Interviewer: Which surface of the target does the binder cover?

Designer: A patch of loops and neighbouring strands on a DUF4625 domain-containing protein from Bacteroidales. The binder is a nanobody. All structures and outcomes here are computed predictions, not measurements.

Interviewer: The target sequence is: MLSIASAFSCSSDDDTPKDEDKEKPEIVDGKVPNPIDCQQYRRGETIPFRYTFTDNVELGSFNIEIHNNFDHHTHSTEAGDCELDPIKDPVTPWIYNKDFEIPASSKRFEAKQDFKIPENIDCGDYHFMIRVTDAAGWQQIKSVSIKIIDE

The starting nanobody is: QVQLVESGGGLVQAGGSLRLSCAASGRISRNAVFAWFRRAPGKEREFVAAIINYIGSTYYTDSVKGRFTISRDHAKNTVSLQMNSLRPEDTAVYYCAADQGGSGFPDDYDSWGQGTRVTVSA

Backbone model:
Amino acid sequence: MLSIASAFSCSSDDDTPKDEDKEKPEIVDGKVPNPIDCQQYRRGETIPFRYTFTDNVELGSFNIEIHNNFDHHTHSTEAGDCELDPIKDPVTPWIYNKDFEIPASSKRFEAKQDFKIPENIDCGDYHFMIRVTDAAGWQQIKSVSIKIIDE
Amino acid sequence: QVQLVESGGGLVQAGGSLRLSCAASGRISRNAVFAWFRRAPGKEREFVAAIINYIGSTYYTDSVKGRFTISRDHAKNTVSLQMNSLRPEDTAVYYCAADQGGSGFPDDYDSWGQGTRVTVSA
Repeated sequence: MLSIASAFSCSSDDDTPKDEDKEKPEIVDGKVPNPIDCQQYRRGETIPFRYTFTDNVELGSFNIEIHNNFDHHTHSTEAGDCELDPIKDPVTPWIYNKDFEIPASSKRFEAKQDFKIPENIDCGDYHFMIRVTDAAGWQQIKSVSIKIIDE
Repeated sequence: QVQLVESGGGLVQAGGSLRLSCAASGRISRNAVFAWFRRAPGKEREFVAAIINYIGSTYYTDSVKGRFTISRDHAKNTVSLQMNSLRPEDTAVYYCAADQGGSGFPDDYDSWGQGTRVTVSA
């Protein structure tokens, strides 16, 4: 949005107008984030998700999406040198996708969410995808590699 | 139930070093978090450093990054905090803590040591 002669401007000494948000939100680690790359869990355990989101204007929502990585694919934001299991076809993979609300007018939000791992899914390598979207629709994505193990 | 006993505190001049040790006893879950907290006189207890048991990833509060190193010795079942370049503001009672659930929340640490005093003189 461009300011002309009004009290609202995105780049001038007029700081009262709502500026157009052109910056992506950020995913920060906080003190001890969970999950992190290469972390291992057993079926039936709970992943105690902990991440902090920030935005220069206003956060909107976040999404958690979990899918198998039995084919060893990569994402552009993926890090880590985790040892992966041999490639295999999924039989009953864990599939999860859910949006979560962030309180209105938040520039910083500490997300805490428990994710129960189902008892009856394939063990193996998974991607835990974290997506945060600000109020203007800009998005940041982080891919976390995790492993679900048998005993 | 994990039992934790700290040692290694003492008096040291600014710029000096100390190594704290925390002996753990009992069963330690794979994803447990070991942490050091500290309480300075007249202040609330604050997070210093953490290590995740199995994968060994470490985390530090900003004021100690580059000066303190947390480490885990599985064979001796200890957690250590190497403190270098000490400053007077590092003066505190240091506590070892464990969170078997691995959430990382300060209120979820289920085992605490009794603390060891560190005094850093100017």

Numbering is sequential along each chain, not by an antibody scheme. Each step makes swaps in the parent, the best nanobody so far. What comes of Arg30Thr + Tyr59Trp?

Designer: It is a poorer predicted binder. In the parent, Arg30 of CDR1 hydrogen-bonds to target Gln40, despite lying near the target's positive Arg42, while Tyr59 of CDR2 rests on target Lys31, Val32 and Pro33. The variant has no reliable placement, so its contacts cannot tell us which swap hurts.

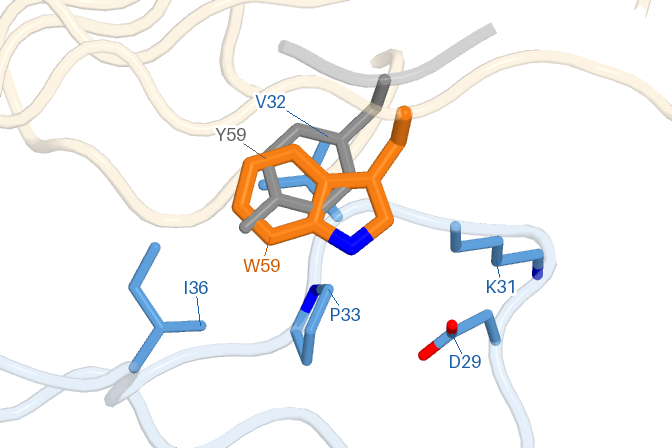
Tyr59Trp near target Lys31, Val32 and Pro33, with the old side chain gray, the new one orange and target residues blue. Throughout, dashed lines are the polar contacts of just the one model drawn; the text counts only contacts that most of the models share.

Interviewer: What about Tyr59Arg + Phe105His?

Designer: Computed binding goes down. The parent's Phe105, in CDR3, lies against target Arg50 and Lys112. Histidine offers a smaller, more polar ring, and arginine at 59 could bring positive charge near target Lys31. Either might matter, but the new arrangement is uncertain.

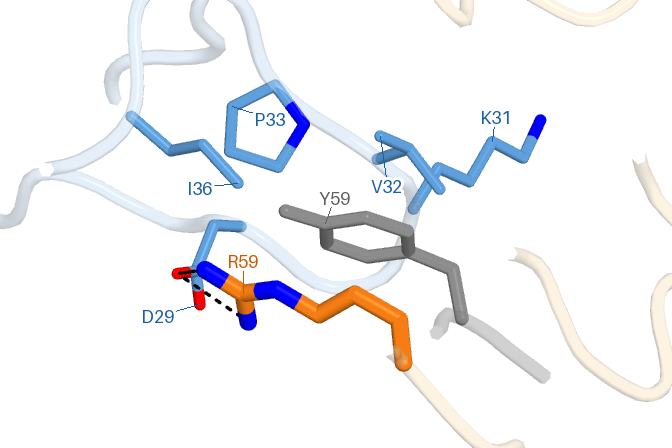
Tyr59Arg beside target Asp29, Lys31, Val32 and Pro33.

Interviewer: And Gly102Ala + Gly104Asp, both in CDR3?

Designer: That scores below the parent. The backbone of Gly102 hydrogen-bonds to target Asn34, and Gly104 grazes target Val32 and Arg50. Glycine permits tight turns and close approach, which side chains may obstruct, though there is no dependable model of this variant.

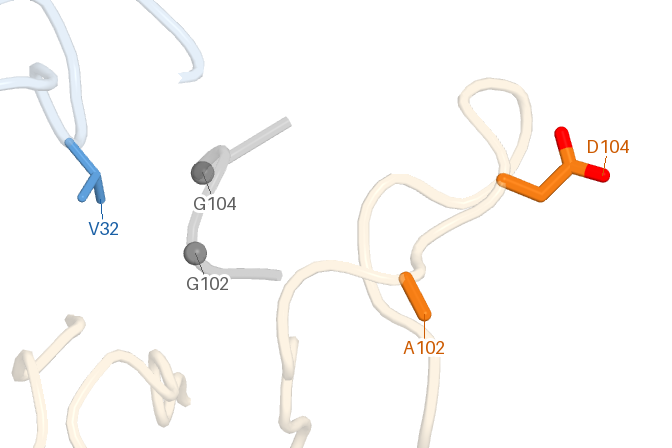
Gly102Ala + Gly104Asp laid onto the parent's pose, near target Val32.

Interviewer: How does Ile55Ser + Gly102Pro fare?

Designer: It is expected to reduce affinity. Ile55 in CDR2 sits against target Ile36 and Gln39, and serine would offer less nonpolar surface there. Proline would constrain the backbone that bonds to target Asn34. Both explanations are inferences, since the new contacts are unresolved.

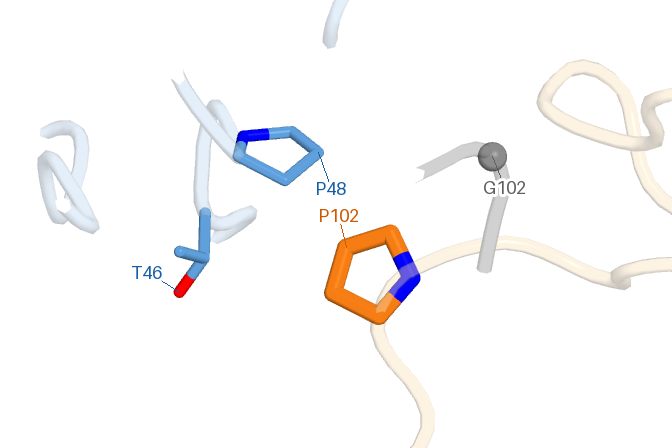
Gly102Pro overlaid on the parent's pose, with target Thr46 and Pro48.

Interviewer: What does Ile55Leu + Ser103Leu do?

Designer: It scores far below the parent. Ser103 is a small CDR3 residue touching target Pro48, so leucine may crowd that spot. At 55, leucine keeps the size but moves the branch. With no trustworthy pose, neither swap can be singled out.

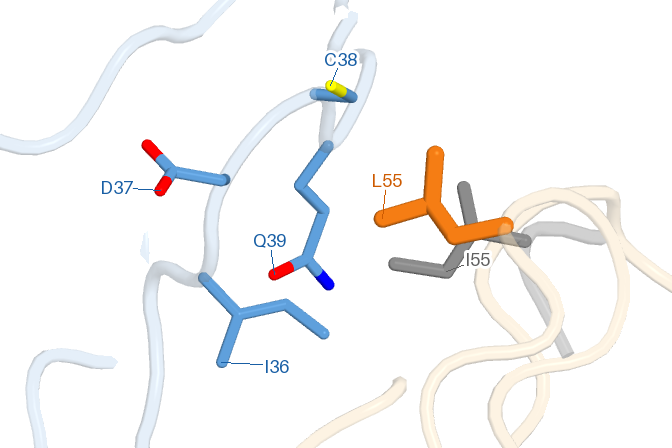
Ile55Leu beside target Ile36, Asp37, Cys38 and Gln39.

Interviewer: And Phe105Trp?

Designer: This is a better predicted binder and becomes the parent. Tryptophan keeps phenylalanine's contacts with target Arg50 and Lys112 and also reaches target Glu110. Its broader ring probably covers more of the carbon stems of these long, charged side chains. Elsewhere, binder Asn31 gains packing against target Gln39.

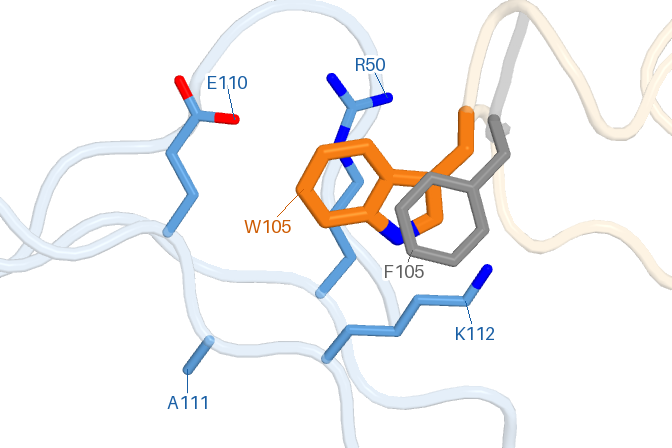
Phe105Trp among target Arg50, Glu110, Ala111 and Lys112.

Interviewer: What happens with Asn31Leu + Ser103Arg?

Designer: Computed binding drops sharply. Asn31 in CDR1 hydrogen-bonds to target Gln39 and the backbone of target Gln40, which a leucine side chain cannot do. Arginine may also be too bulky where Ser103 meets target Pro48. The variant cannot be placed with confidence.

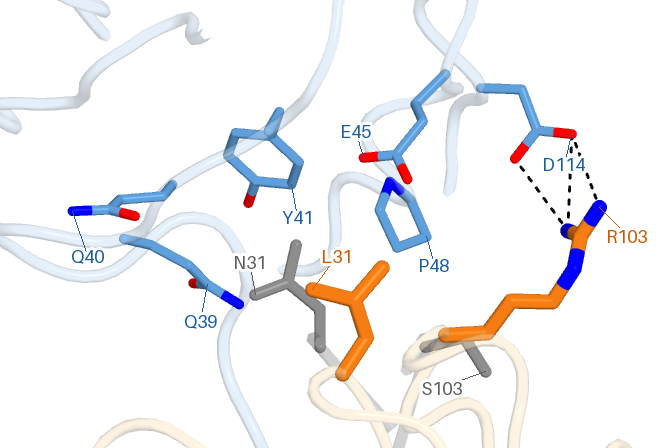
Asn31Leu + Ser103Arg with target Gln39, Gln40, Tyr41 and Pro48.

Interviewer: How about Gly101Leu + Gly102Asn?

Designer: It is a much poorer predicted binder. In the parent's CDR3, Gly101 only brushes target Pro48, while Gly102 bonds to target Asn34. Replacing adjacent glycines could reshape the loop, but no clear pose emerges to confirm that.

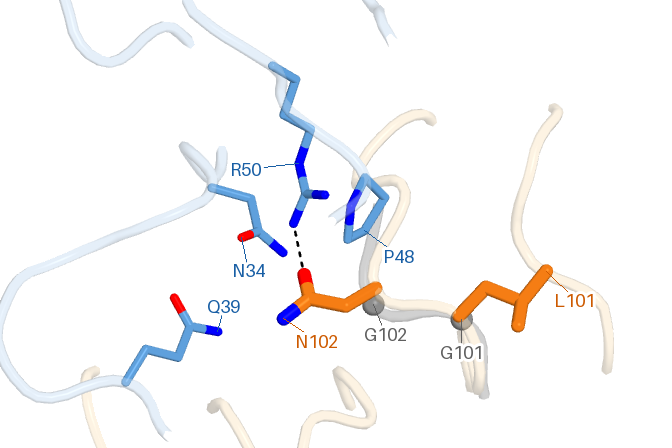
Gly101Leu + Gly102Asn near target Asn34, Pro48 and Arg50.

Interviewer: And Val33Tyr + Gly102Arg?

Designer: The pair is predicted to diminish binding greatly. Binder Val33, in CDR1, touches target Val32, and Gly102 lies close to target Asn34. Both replacements are much larger, so crowding is plausible, although where they would settle is unknown.

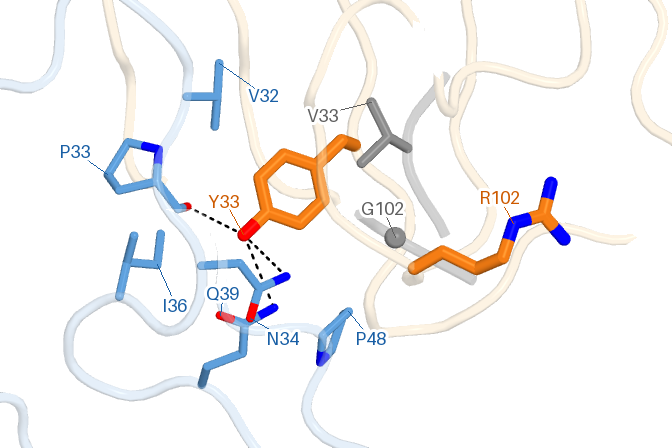
Val33Tyr + Gly102Arg with target Val32, Pro33, Asn34 and Pro48.

Interviewer: What does Asp108Glu, in CDR3, change?

Designer: Computed binding stays about level, and the parent keeps Asp108. Either acid forms a salt bridge with target Lys112, suggesting that the extra length is tolerated but adds little. Binder Ile55 loses a contact with target Cys38, at no clear net cost.

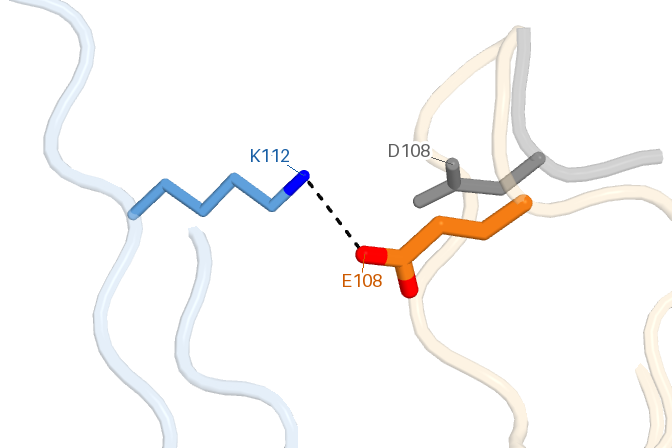
Asp108Glu beside target Lys112.

Interviewer: Where does Asn31Leu + Gly104Ile land?

Designer: It scores far below the parent. Leucine again removes the amide that bonds to target Gln39 and Gln40. In this parent, Gly104 makes a backbone hydrogen bond to target Arg50, which a branched side chain might disturb. The variant's own contacts are too uncertain to read.

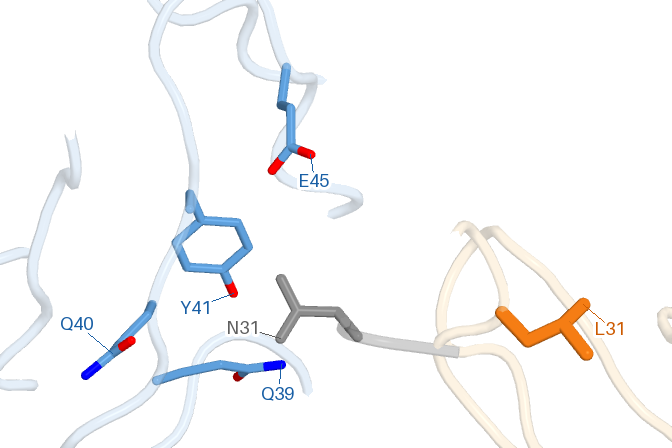
Asn31Leu superimposed on the parent's pose, near target Gln39, Gln40 and Tyr41.

Interviewer: What about Tyr59Trp + Ser103Ala?

Designer: Computed binding goes up, and both swaps carry forward. Trp59 keeps target Val32 and Pro33 while trading Lys31 for Ile36. Ala103 retains target Pro48 and adds Arg50. Binder Trp105 gains packing on target Lys31 and Tyr51, plus a hydrogen bond to the backbone of target Val32, although binder Asn31, Ile52 and Ile55 lose some packing. A small nonpolar residue at 103 may help seat CDR3, but this step doesn't separate the two swaps.

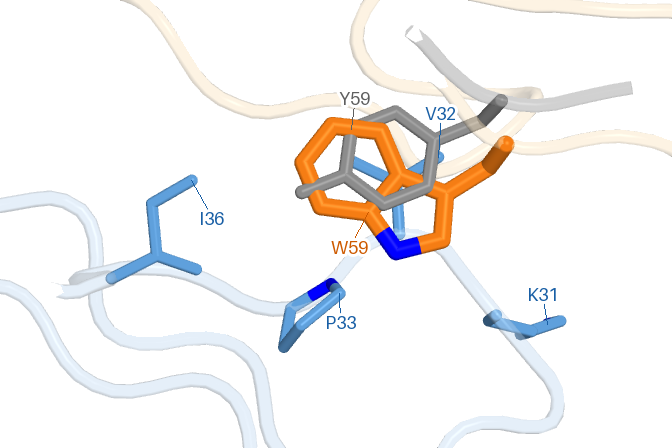
Tyr59Trp alongside target Lys31, Val32, Pro33 and Ile36.

Interviewer: How does Ala50Val + Gly102Thr compare?

Designer: It is expected to reduce affinity markedly. Binder Ala50, in CDR2, just reaches target Val32, and Gly102 still bonds to target Asn34. Both swaps introduce branching next to the backbone, perhaps where room is scarce, but the prediction gives no firm geometry.

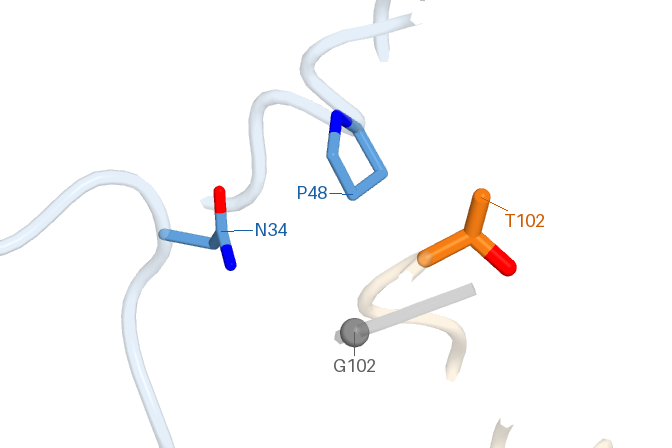
Gly102Thr laid onto the parent's pose, with target Asn34 and Pro48.

Interviewer: And Trp105Ser + Asp108Ser?

Designer: That is a far poorer predicted binder. Trp105 spans target Lys31, Arg50, Tyr51, Glu110, Ala111 and Lys112 and bonds to the Val32 backbone, whereas serine keeps only Arg50. Asp108, now salt-bridged to target Arg50, gives way to a serine with no consistent partner. Binder Ala103 also loses that arginine. New packing by binder Val33, Phe47 and Ile55 apparently cannot compensate.

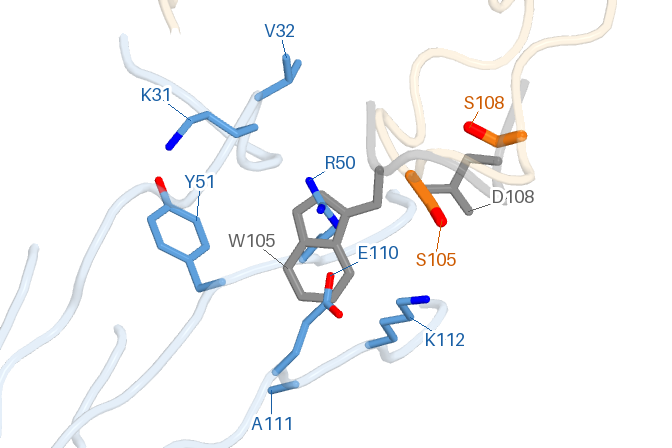
Trp105Ser + Asp108Ser with target Val32, Arg50, Tyr51 and Lys112.

Interviewer: What comes of Trp59Tyr + Gly101Arg?

Designer: It is predicted to boost binding, so it becomes the parent. The restored Tyr59 holds target Val32 and Pro33 but gives up Ile36. Where Gly101 only skims target Pro48, Arg101 forms a salt bridge with target Asp114, though it also approaches the target's positive Arg50. The attraction may outweigh the repulsion, but the return to tyrosine could contribute too.

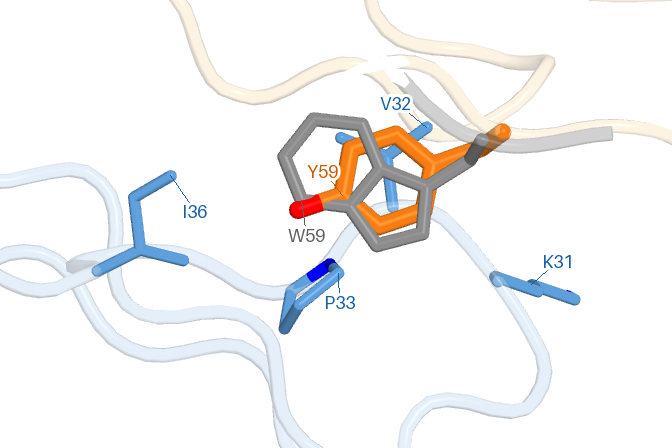
Trp59Tyr next to target Lys31, Val32, Pro33 and Ile36.

Interviewer: And Tyr59Asp?

Designer: Computed binding falls steeply, so Tyr59 stays. Aspartate hydrogen-bonds to the backbone of target Val32 but loses the ring's packing on Val32 and Pro33. Binder Trp105 loses its own bond to that backbone, and Ala103 loses target Arg50. Binder Ile52 gains target Val32 and Arg101 no longer sits near target Arg50, yet the aromatic cover seems to be worth more.

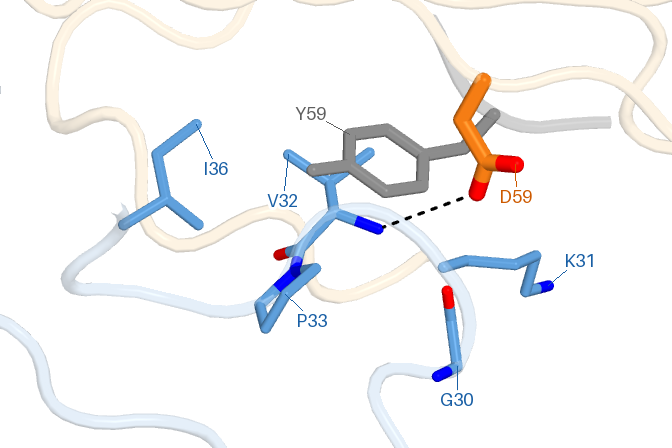
Tyr59Asp near target Gly30, Lys31, Val32 and Pro33.

Interviewer: Which design ranks highest overall?

Designer: The one carrying Gly101Arg + Ser103Ala + Phe105Trp. It scores far above the start, and its interface is confidently modelled. Its sequence is: QVQLVESGGGLVQAGGSLRLSCAASGRISRNAVFAWFRRAPGKEREFVAAIINYIGSTYYTDSVKGRFTISRDHAKNTVSLQMNSLRPEDTAVYYCAADQRGAGWPDDYDSWGQGTRVTVSA

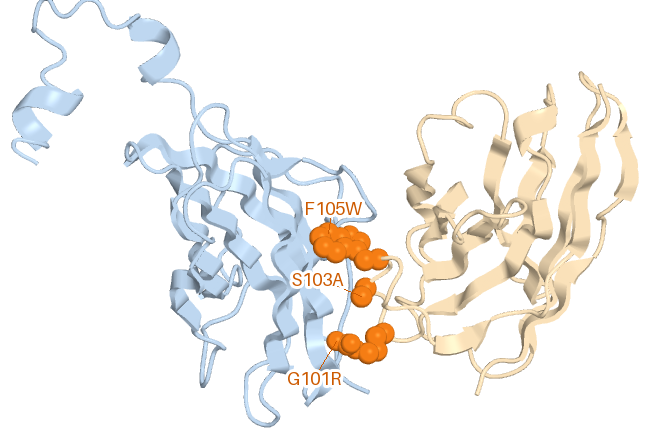
The whole final complex, with the target pale blue, the binder pale orange and side chains that differ from the start as orange spheres.

Interviewer: So what does this target want from a binder?

Designer: The predictions favor tryptophan at binder position 105, reaching from the target's Val32 loop to the strands bearing Arg50 and Lys112, and an aromatic ring at 59 over target Val32 and Pro33. Single swaps support both preferences.

On the evidence of paired swaps, they favor a small residue such as alanine at 103 against target Pro48, arginine at 101 facing target Asp114, and asparagine at 31 bonding to target Gln39 and Gln40. An acid at 108 pairs with a nearby positive charge on the target, with aspartate and glutamate about equal where compared.

They argue against aspartate at 59 and against reducing both 105 and 108 to serine. Bulk at 103 and any replacement of Gly102 or Gly104 also look worth avoiding: every such variant scores lower, though always in company with another swap.